Designing a minibinder against a Parabacteroides DUF4248 protein

A lone tryptophan, on a helix with a pair of histidines about a turn away, marked the binding site on the target, a DUF4248 domain-containing protein from Parabacteroides.

Target sequence: MEQKAFVIRAYGVGELAGLYNPHLSHRGAVMQLRRWINHHGILKEKLAALGYHPGIRCFTPKQVACIVEHLGEP

Starting 79-residue minibinder: MSERERRLRELAERAYGLTNYFLVLVSHLPAGREQERFFKRFFRARKAFKEALRNGDVEAAERAYREMVRVVEEVRRAQ

Modelled complex:
């Protein structure tokens, strides 16, 4: 089955995390995405410059594009 | 449960552990171009692995898993 292209737009943190880890619970998926960001030095710095902090509930489109640039599409 | 389904489950469990191991290893490299390349290669292979699991394609899953392992081995050598 052919996969549709990922769309760059605003996502809830749990929404995007679930796309990256669809078999984890909401909390588990969010924890993993945060861990990936935290271990990627360049991504962490760029996201912070775009207003990211661990307490946000939604990623802006610019933040989503940044994540995808450095981690690839979900 | 079929042998194919059992193998996919085994691979999925291994891939989860391998991802956590990769993150620990890669964090020891300095932030920069080399670290970035390892992240991109690993997560590209992981995406292919996820798609293979979704499709029930054991051969594709094994190929993607081997690429994930290869990246981990290369990160270890770069330490």
């Amino acid at each position: 089955m052919e996969q549709k292209a990922f769309v760059i737009r605003a996502y809830g943190v749990g929404e995007l995390a679930g796309l990256y880890n669809p078999h984890l619970s909401h909390r588990g998926a969010v924890m993993q995405l945060r861990r990936w960001i935290n271990h990627h030095g360049i991504l962490k710095e760029k996201l912070a410059a775009l207003g990211y902090h661990p307490g946000i509930r939604c990623f802006t489109p610019k933040q989503v594009a940044c994540i995808v640039e450095h981690l690839g599409e979900p | 449960m079929s042998e194919r389904e059992r193998r996919l489950r085994e691979l999925a469990e291994r891939a989860y552990g391998l991802t956590n191991y990769f993150l620990v290893l890669v964090s020891h490299l300095p932030a920069g171009r080399e670290q970035e390349r390892f992240f991109k290669r690993f997560f590209r292979a992981r995406k292919a692995f996820k798609e293979a699991l979704r499709n029930g394609d054991v051969e594709a899953a094994e190929r993607a898993y081997r690429e994930m392992v290869r990246v981990v081995e290369e990160v270890r050598r770069a330490q």

The binder laid two helices across this site, surrounding the target's Trp36 with Leu23 from helix 1 and Phe43 and Arg46 from helix 2. Each variant below carried mutations in the binder and was built on, and compared with, the current lead, initially the starting design. All structures and outcomes were computed rather than measured, so they are plausible but untested predictions.

1. Gln35 to Tyr changed a helix 2 residue that only grazed the target's His39, His40 and Gly41. The variant was predicted to bind much more weakly. It could not be placed reliably on the target, perhaps because this edge of the site had no room for a ring.

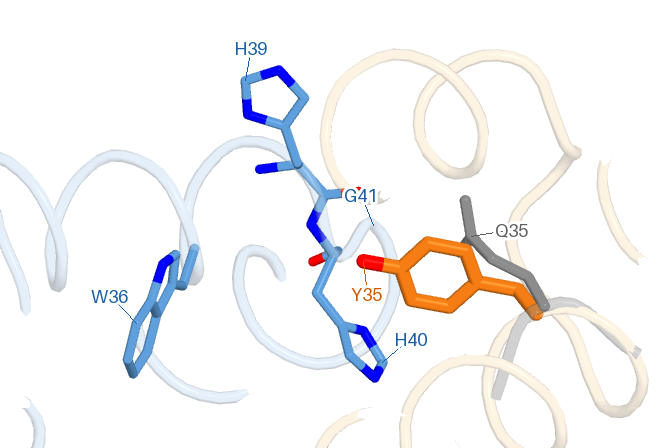
Gln35 to Tyr, overlaid on the earlier pose near target Trp36, His39, His40 and Gly41, with the old side chain gray, the new one orange and target residues blue. Dashes in these pictures mark polar contacts in a single prediction; the text follows the consensus of the predictions, so the two can differ.

2. Phe39 to His altered the helix 2 ring that rested against the target's His39, His40 and Leu71. The calculation strongly disfavored it and gave no dependable docking. A smaller, polar ring probably made a poor partner for that leucine.

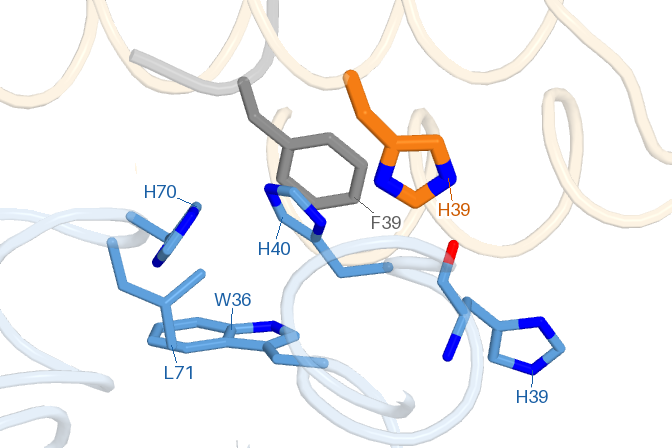
Phe39 to His, with target Trp36, His39, His40, His70 and Leu71.

3. Phe38 to Tyr and Lys50 to Thr came together on helix 2. Phe38 had no lasting target contact, while Lys50 touched the target's Pro22 and hydrogen-bonded to its backbone at Leu19 and Tyr20. The pair was predicted to bind much more tightly and became the current lead. Thr50 kept only the proline contact, binder Arg46 lost its bond to target Tyr20, and binder Leu53 reached target His23. A shorter side chain may have let the helix settle against this loop, though neither mutation was tested alone.

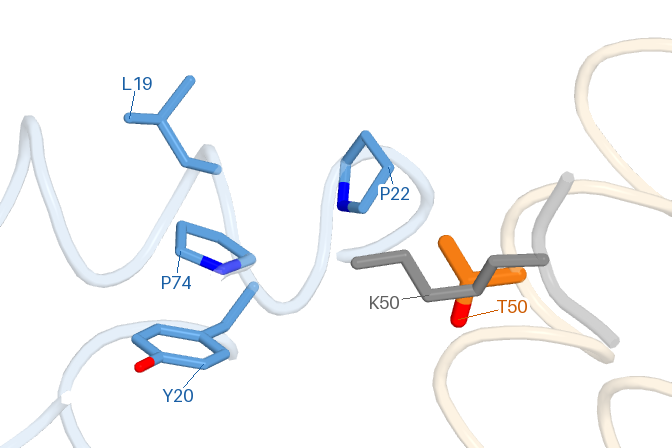
Lys50 to Thr, with target Leu19, Tyr20, Pro22 and Pro74.

4. Gly32 to Leu, in a loop skimming target Ile42, accompanied Phe39 to Leu, at the ring facing target His39, His40 and Leu71. This variant underperformed badly in silico. Leu32 found no stable partner, Leu39 retained only target His40, and the binder shifted, trading contacts around target His39 for others at His23, Gln32 and Trp36. Leucine may not have filled the ring's space, but losing the flexible glycine could also have mattered.

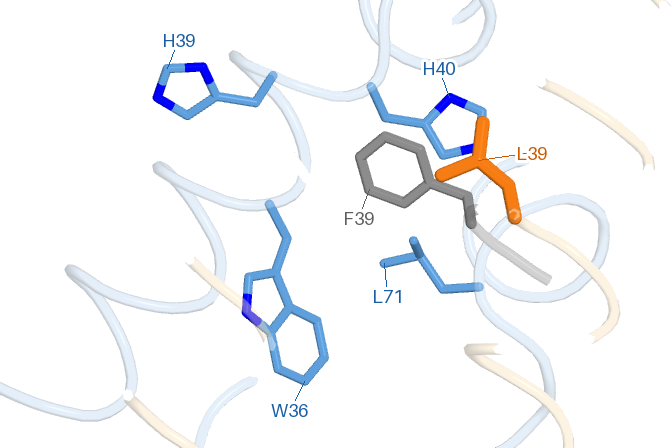
Phe39 to Leu, with target Trp36, His39, His40 and Leu71.

5. Tyr16 to Gln replaced a helix 1 ring lying on target Leu24, alongside Gly32 to Leu near target Ile42. The combination was expected to hurt considerably. Gln16 still met target Leu24 and Leu32 touched target Gly41, but binder Ser27 and Ala31 left target His39 and Gly41, respectively. Both Leu32 variants lost these contacts, suggesting a disturbed loop.

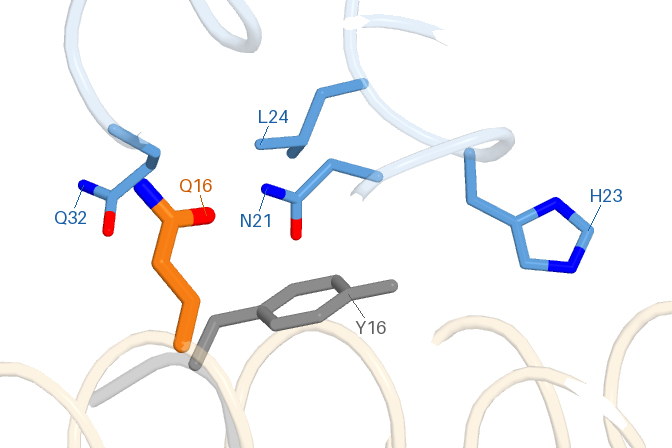
Tyr16 to Gln, with target Asn21, His23, Leu24 and Gln32.

6. Arg14 to Leu changed a helix 1 position with no regular target partner. The calculation favored it, and it became the current lead. Leu14 also stayed out of the interface, while binder Tyr16 gained packing and a hydrogen bond with target Gln32. The benefit was presumably indirect, perhaps through a steadier helix.

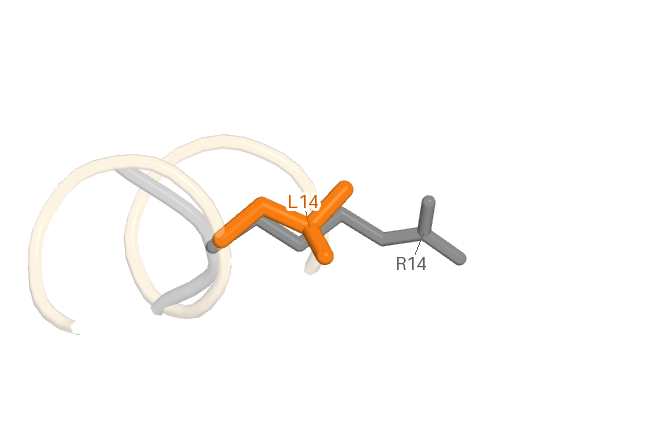
Arg14 to Leu, with no target residue near enough to show.

7. Tyr16 to His, at the ring now engaging target Leu24 and Gln32, was paired with Gly32 to Glu beside target Ile42. Predicted binding was much weaker. His16 kept the packing without the hydrogen bond, and Glu32 merely brushed the isoleucine. Binder Ser27 and Ala31 again lost their contacts, and binder Gln35 lost a hydrogen bond to the target's Gly41 backbone, hinting once more that the loop needed its glycine.

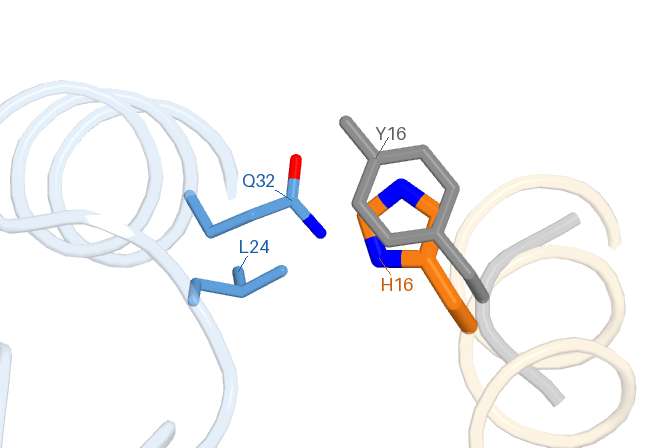
Tyr16 to His, with target Leu24 and Gln32.

8. Ser27 to Ala changed a helix 1 residue sitting on target His39, and Arg54 to His a helix 2 residue just within reach of target His23. Together they were strongly disfavored by the calculation. His54 remained peripheral, Ala27 hardly reached target His39, and binder Gln35 lost its bond to target Gly41. The contacts pointed toward the missing hydroxyl, though its effect was not isolated.

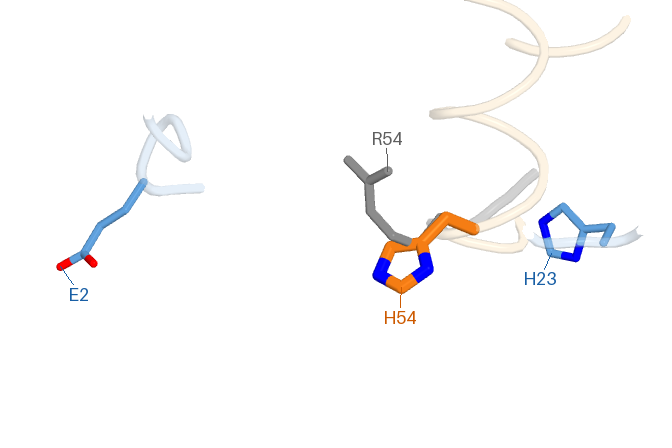
Arg54 to His, with target Glu2 and His23.

9. Leu23 to Met and Arg46 to Phe altered two neighbors of target Trp36. Leu23 also touched the target's Arg35 and His39, and Arg46 hydrogen-bonded to its Asn21. The variant was predicted to bind far more weakly. Both replacements still met the tryptophan, but Met23 missed target Arg35 and Phe46 could only lean on target Asn21. Binder Tyr16 also left target Gln32, and binder Phe39 left target Leu71. Extra hydrophobic surface apparently could not repay these losses.

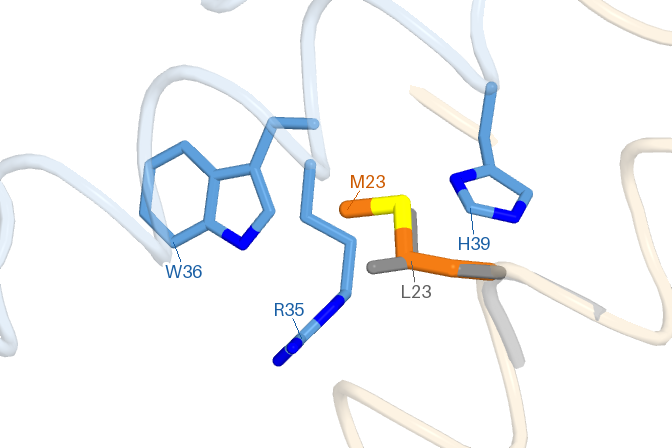
Leu23 to Met, with target Arg35, Trp36 and His39.

10. Glu36 to Asp and Lys47 to Arg preserved both charges on helix 2. Glu36 had hydrogen-bonded to target His40 and His70, and Lys47 had rested on target Pro74. The pair far outperformed the current lead in silico and replaced it. Asp36 kept its bonds and packed against both histidines, Arg47 added a salt bridge to target Glu73, and binder Lys40 reached target His70. The shorter acid may have drawn the helix closer while arginine's broad charged tip reached a new partner, but their contributions were not separated.

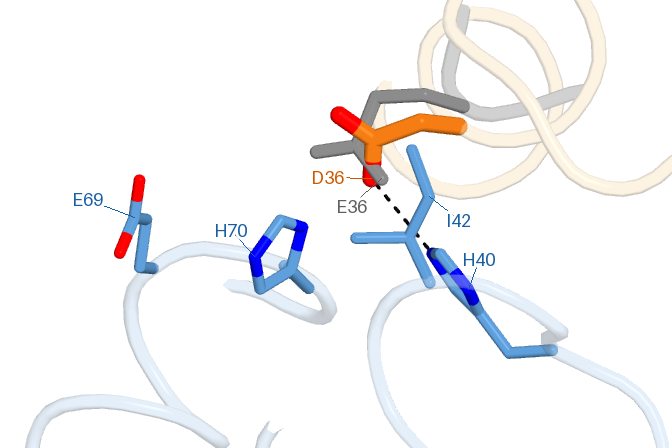
Glu36 to Asp, with target His40, Ile42, Glu69 and His70.

11. Val26 to Lys put a charge at a helix 1 position lacking any consistent target contact. It was expected to hurt severely, and no trustworthy complex emerged. The contacts offered no explanation, although lysine might have upset the binder's own packing.

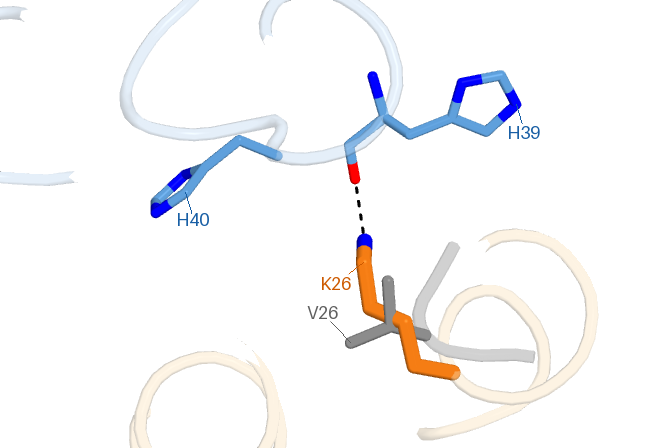
Val26 to Lys, with target His39 and His40.

12. Tyr16 to His was combined with Ser27 to Thr, at positions touching target Leu24 and His39, respectively. The variant underperformed in silico. Both contacts survived, His16 also met target Gln32, and binder Thr19 reached target Trp36, so lost contacts could not account for the result.

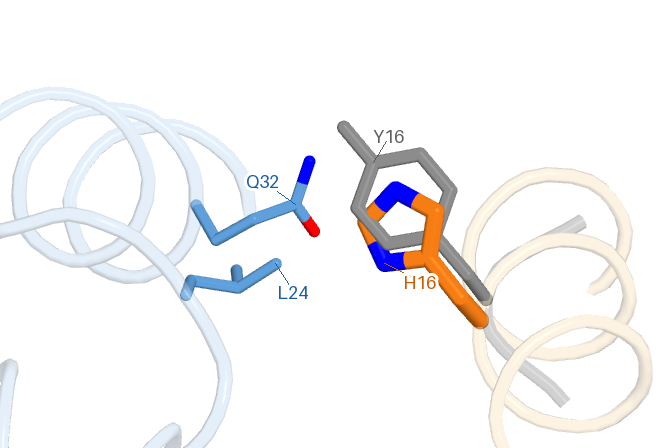
Tyr16 to His, beside target Leu24 and Gln32.

13. Tyr21 to Glu on helix 1 and Arg37 to Gly on helix 2 changed residues with no persistent hold on the target. Predicted binding was about the same, and the current lead stayed. Neither new residue engaged the target, which probably explained the tolerance.

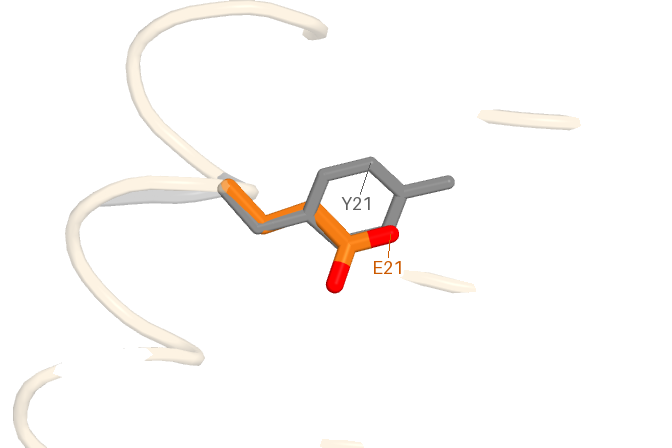
Tyr21 to Glu, with no target residue close enough to draw.

14. Ser27 to Thr, now alone, added a methyl group to the residue against target His39. The calculation disfavored it. Thr27 kept that contact, but binder Asp36 no longer packed on target His70. The branched side chain may have nudged the helices, and it could account for the outcome of variant 12 without any cost from His16.

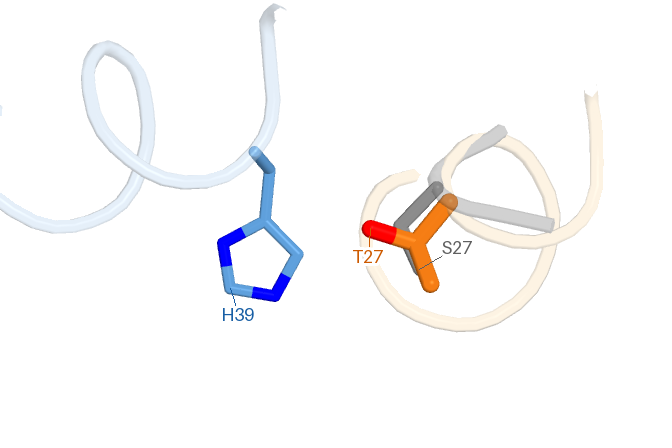
Ser27 to Thr, with target His39.

15. Phe39 to Met removed the ring against target His39, His40 and Leu71, while Lys40 to Arg changed its neighbor on target His70. The pair was predicted to bind much more weakly. Arg40 gained a salt bridge to target Glu69, but Met39 held only target His40, as leucine had. The lost aromatic packing probably outweighed the new charge pair.

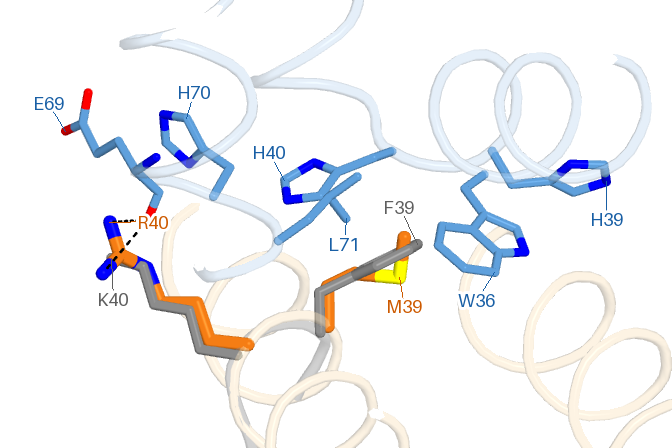
Phe39 to Met and Lys40 to Arg, with target Trp36, His39, His40, Glu69, His70 and Leu71.

16. Asp36 to Gln exchanged the acid bridging target His40 and His70 for a neutral amide. It underperformed heavily in silico, with no reliable binding arrangement. Since the similarly sized glutamate had bonded to both histidines, charge was a likelier cause than length.

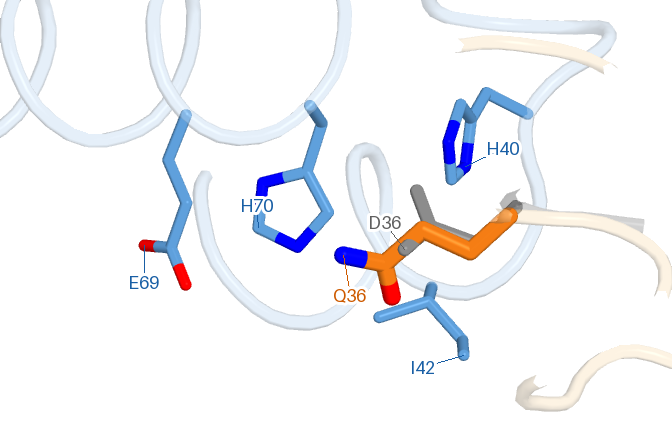
Asp36 to Gln, with target His40, Ile42, Glu69 and His70.

17. Phe43 to Gln replaced the helix 2 ring lying against target Trp36 and Leu71. The calculation strongly disfavored it. Gln43 kept both partners, touched the target's Tyr20 and Gly72 and hydrogen-bonded to its Glu73 backbone, while binder Arg47 stopped packing on that glutamate. Burying an amide in this hydrophobic patch probably cost more than the added contacts returned.

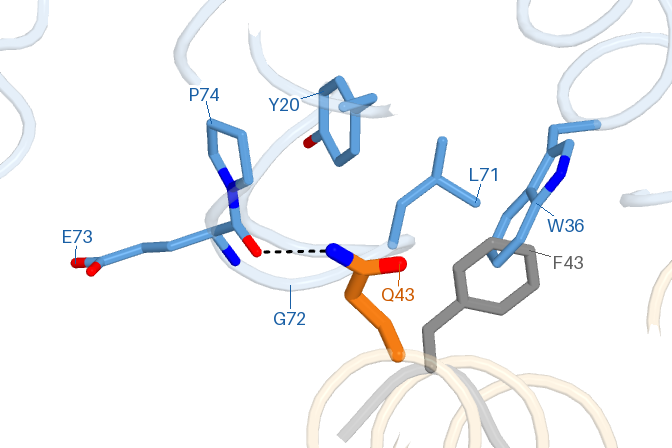
Phe43 to Gln, with target Tyr20, Trp36, Leu71, Gly72, Glu73 and Pro74.

The best design was variant 10, predicted to bind much more tightly than the start. It carried Arg14 to Leu, Glu36 to Asp, Phe38 to Tyr, Lys47 to Arg and Lys50 to Thr.

Final sequence: MSERERRLRELAELAYGLTNYFLVLVSHLPAGREQDRYFKRFFRARRAFTEALRNGDVEAAERAYREMVRVVEEVRRAQ

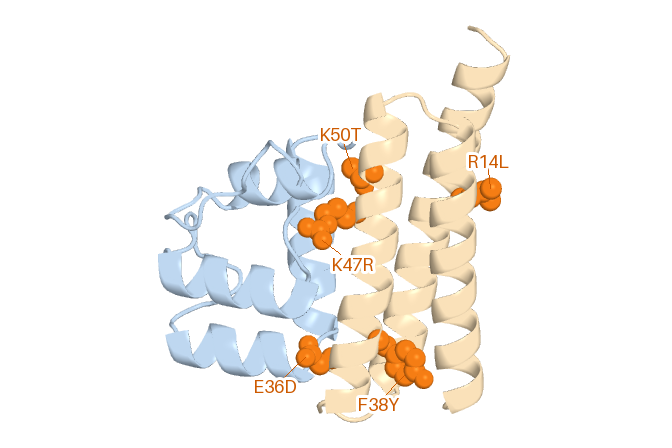
The final complex, with the target pale blue, the binder pale orange and side chains that differ from the start as orange spheres.

For this target, the predictions favored a hydrophobic center, with binder Leu23, Phe39 and Phe43 covering target Trp36, His39 and Leu71. Around it they favored an acid at binder position 36 for target His40 and His70, and arginines at 46 and 47 for target Asn21 and Glu73. The best model also had compact residues at the edges, with binder Ser27 on target His39, binder Thr50 on target Pro22 and Gly32 in the binder's loop. Away from the interface, leucine was preferred to arginine at binder position 14, and valine to lysine at 26. The calculations argued against replacing either central phenylalanine with polar or nonaromatic residues, neutralizing the acid, or enlarging binder positions 27 and 35, and probably 32.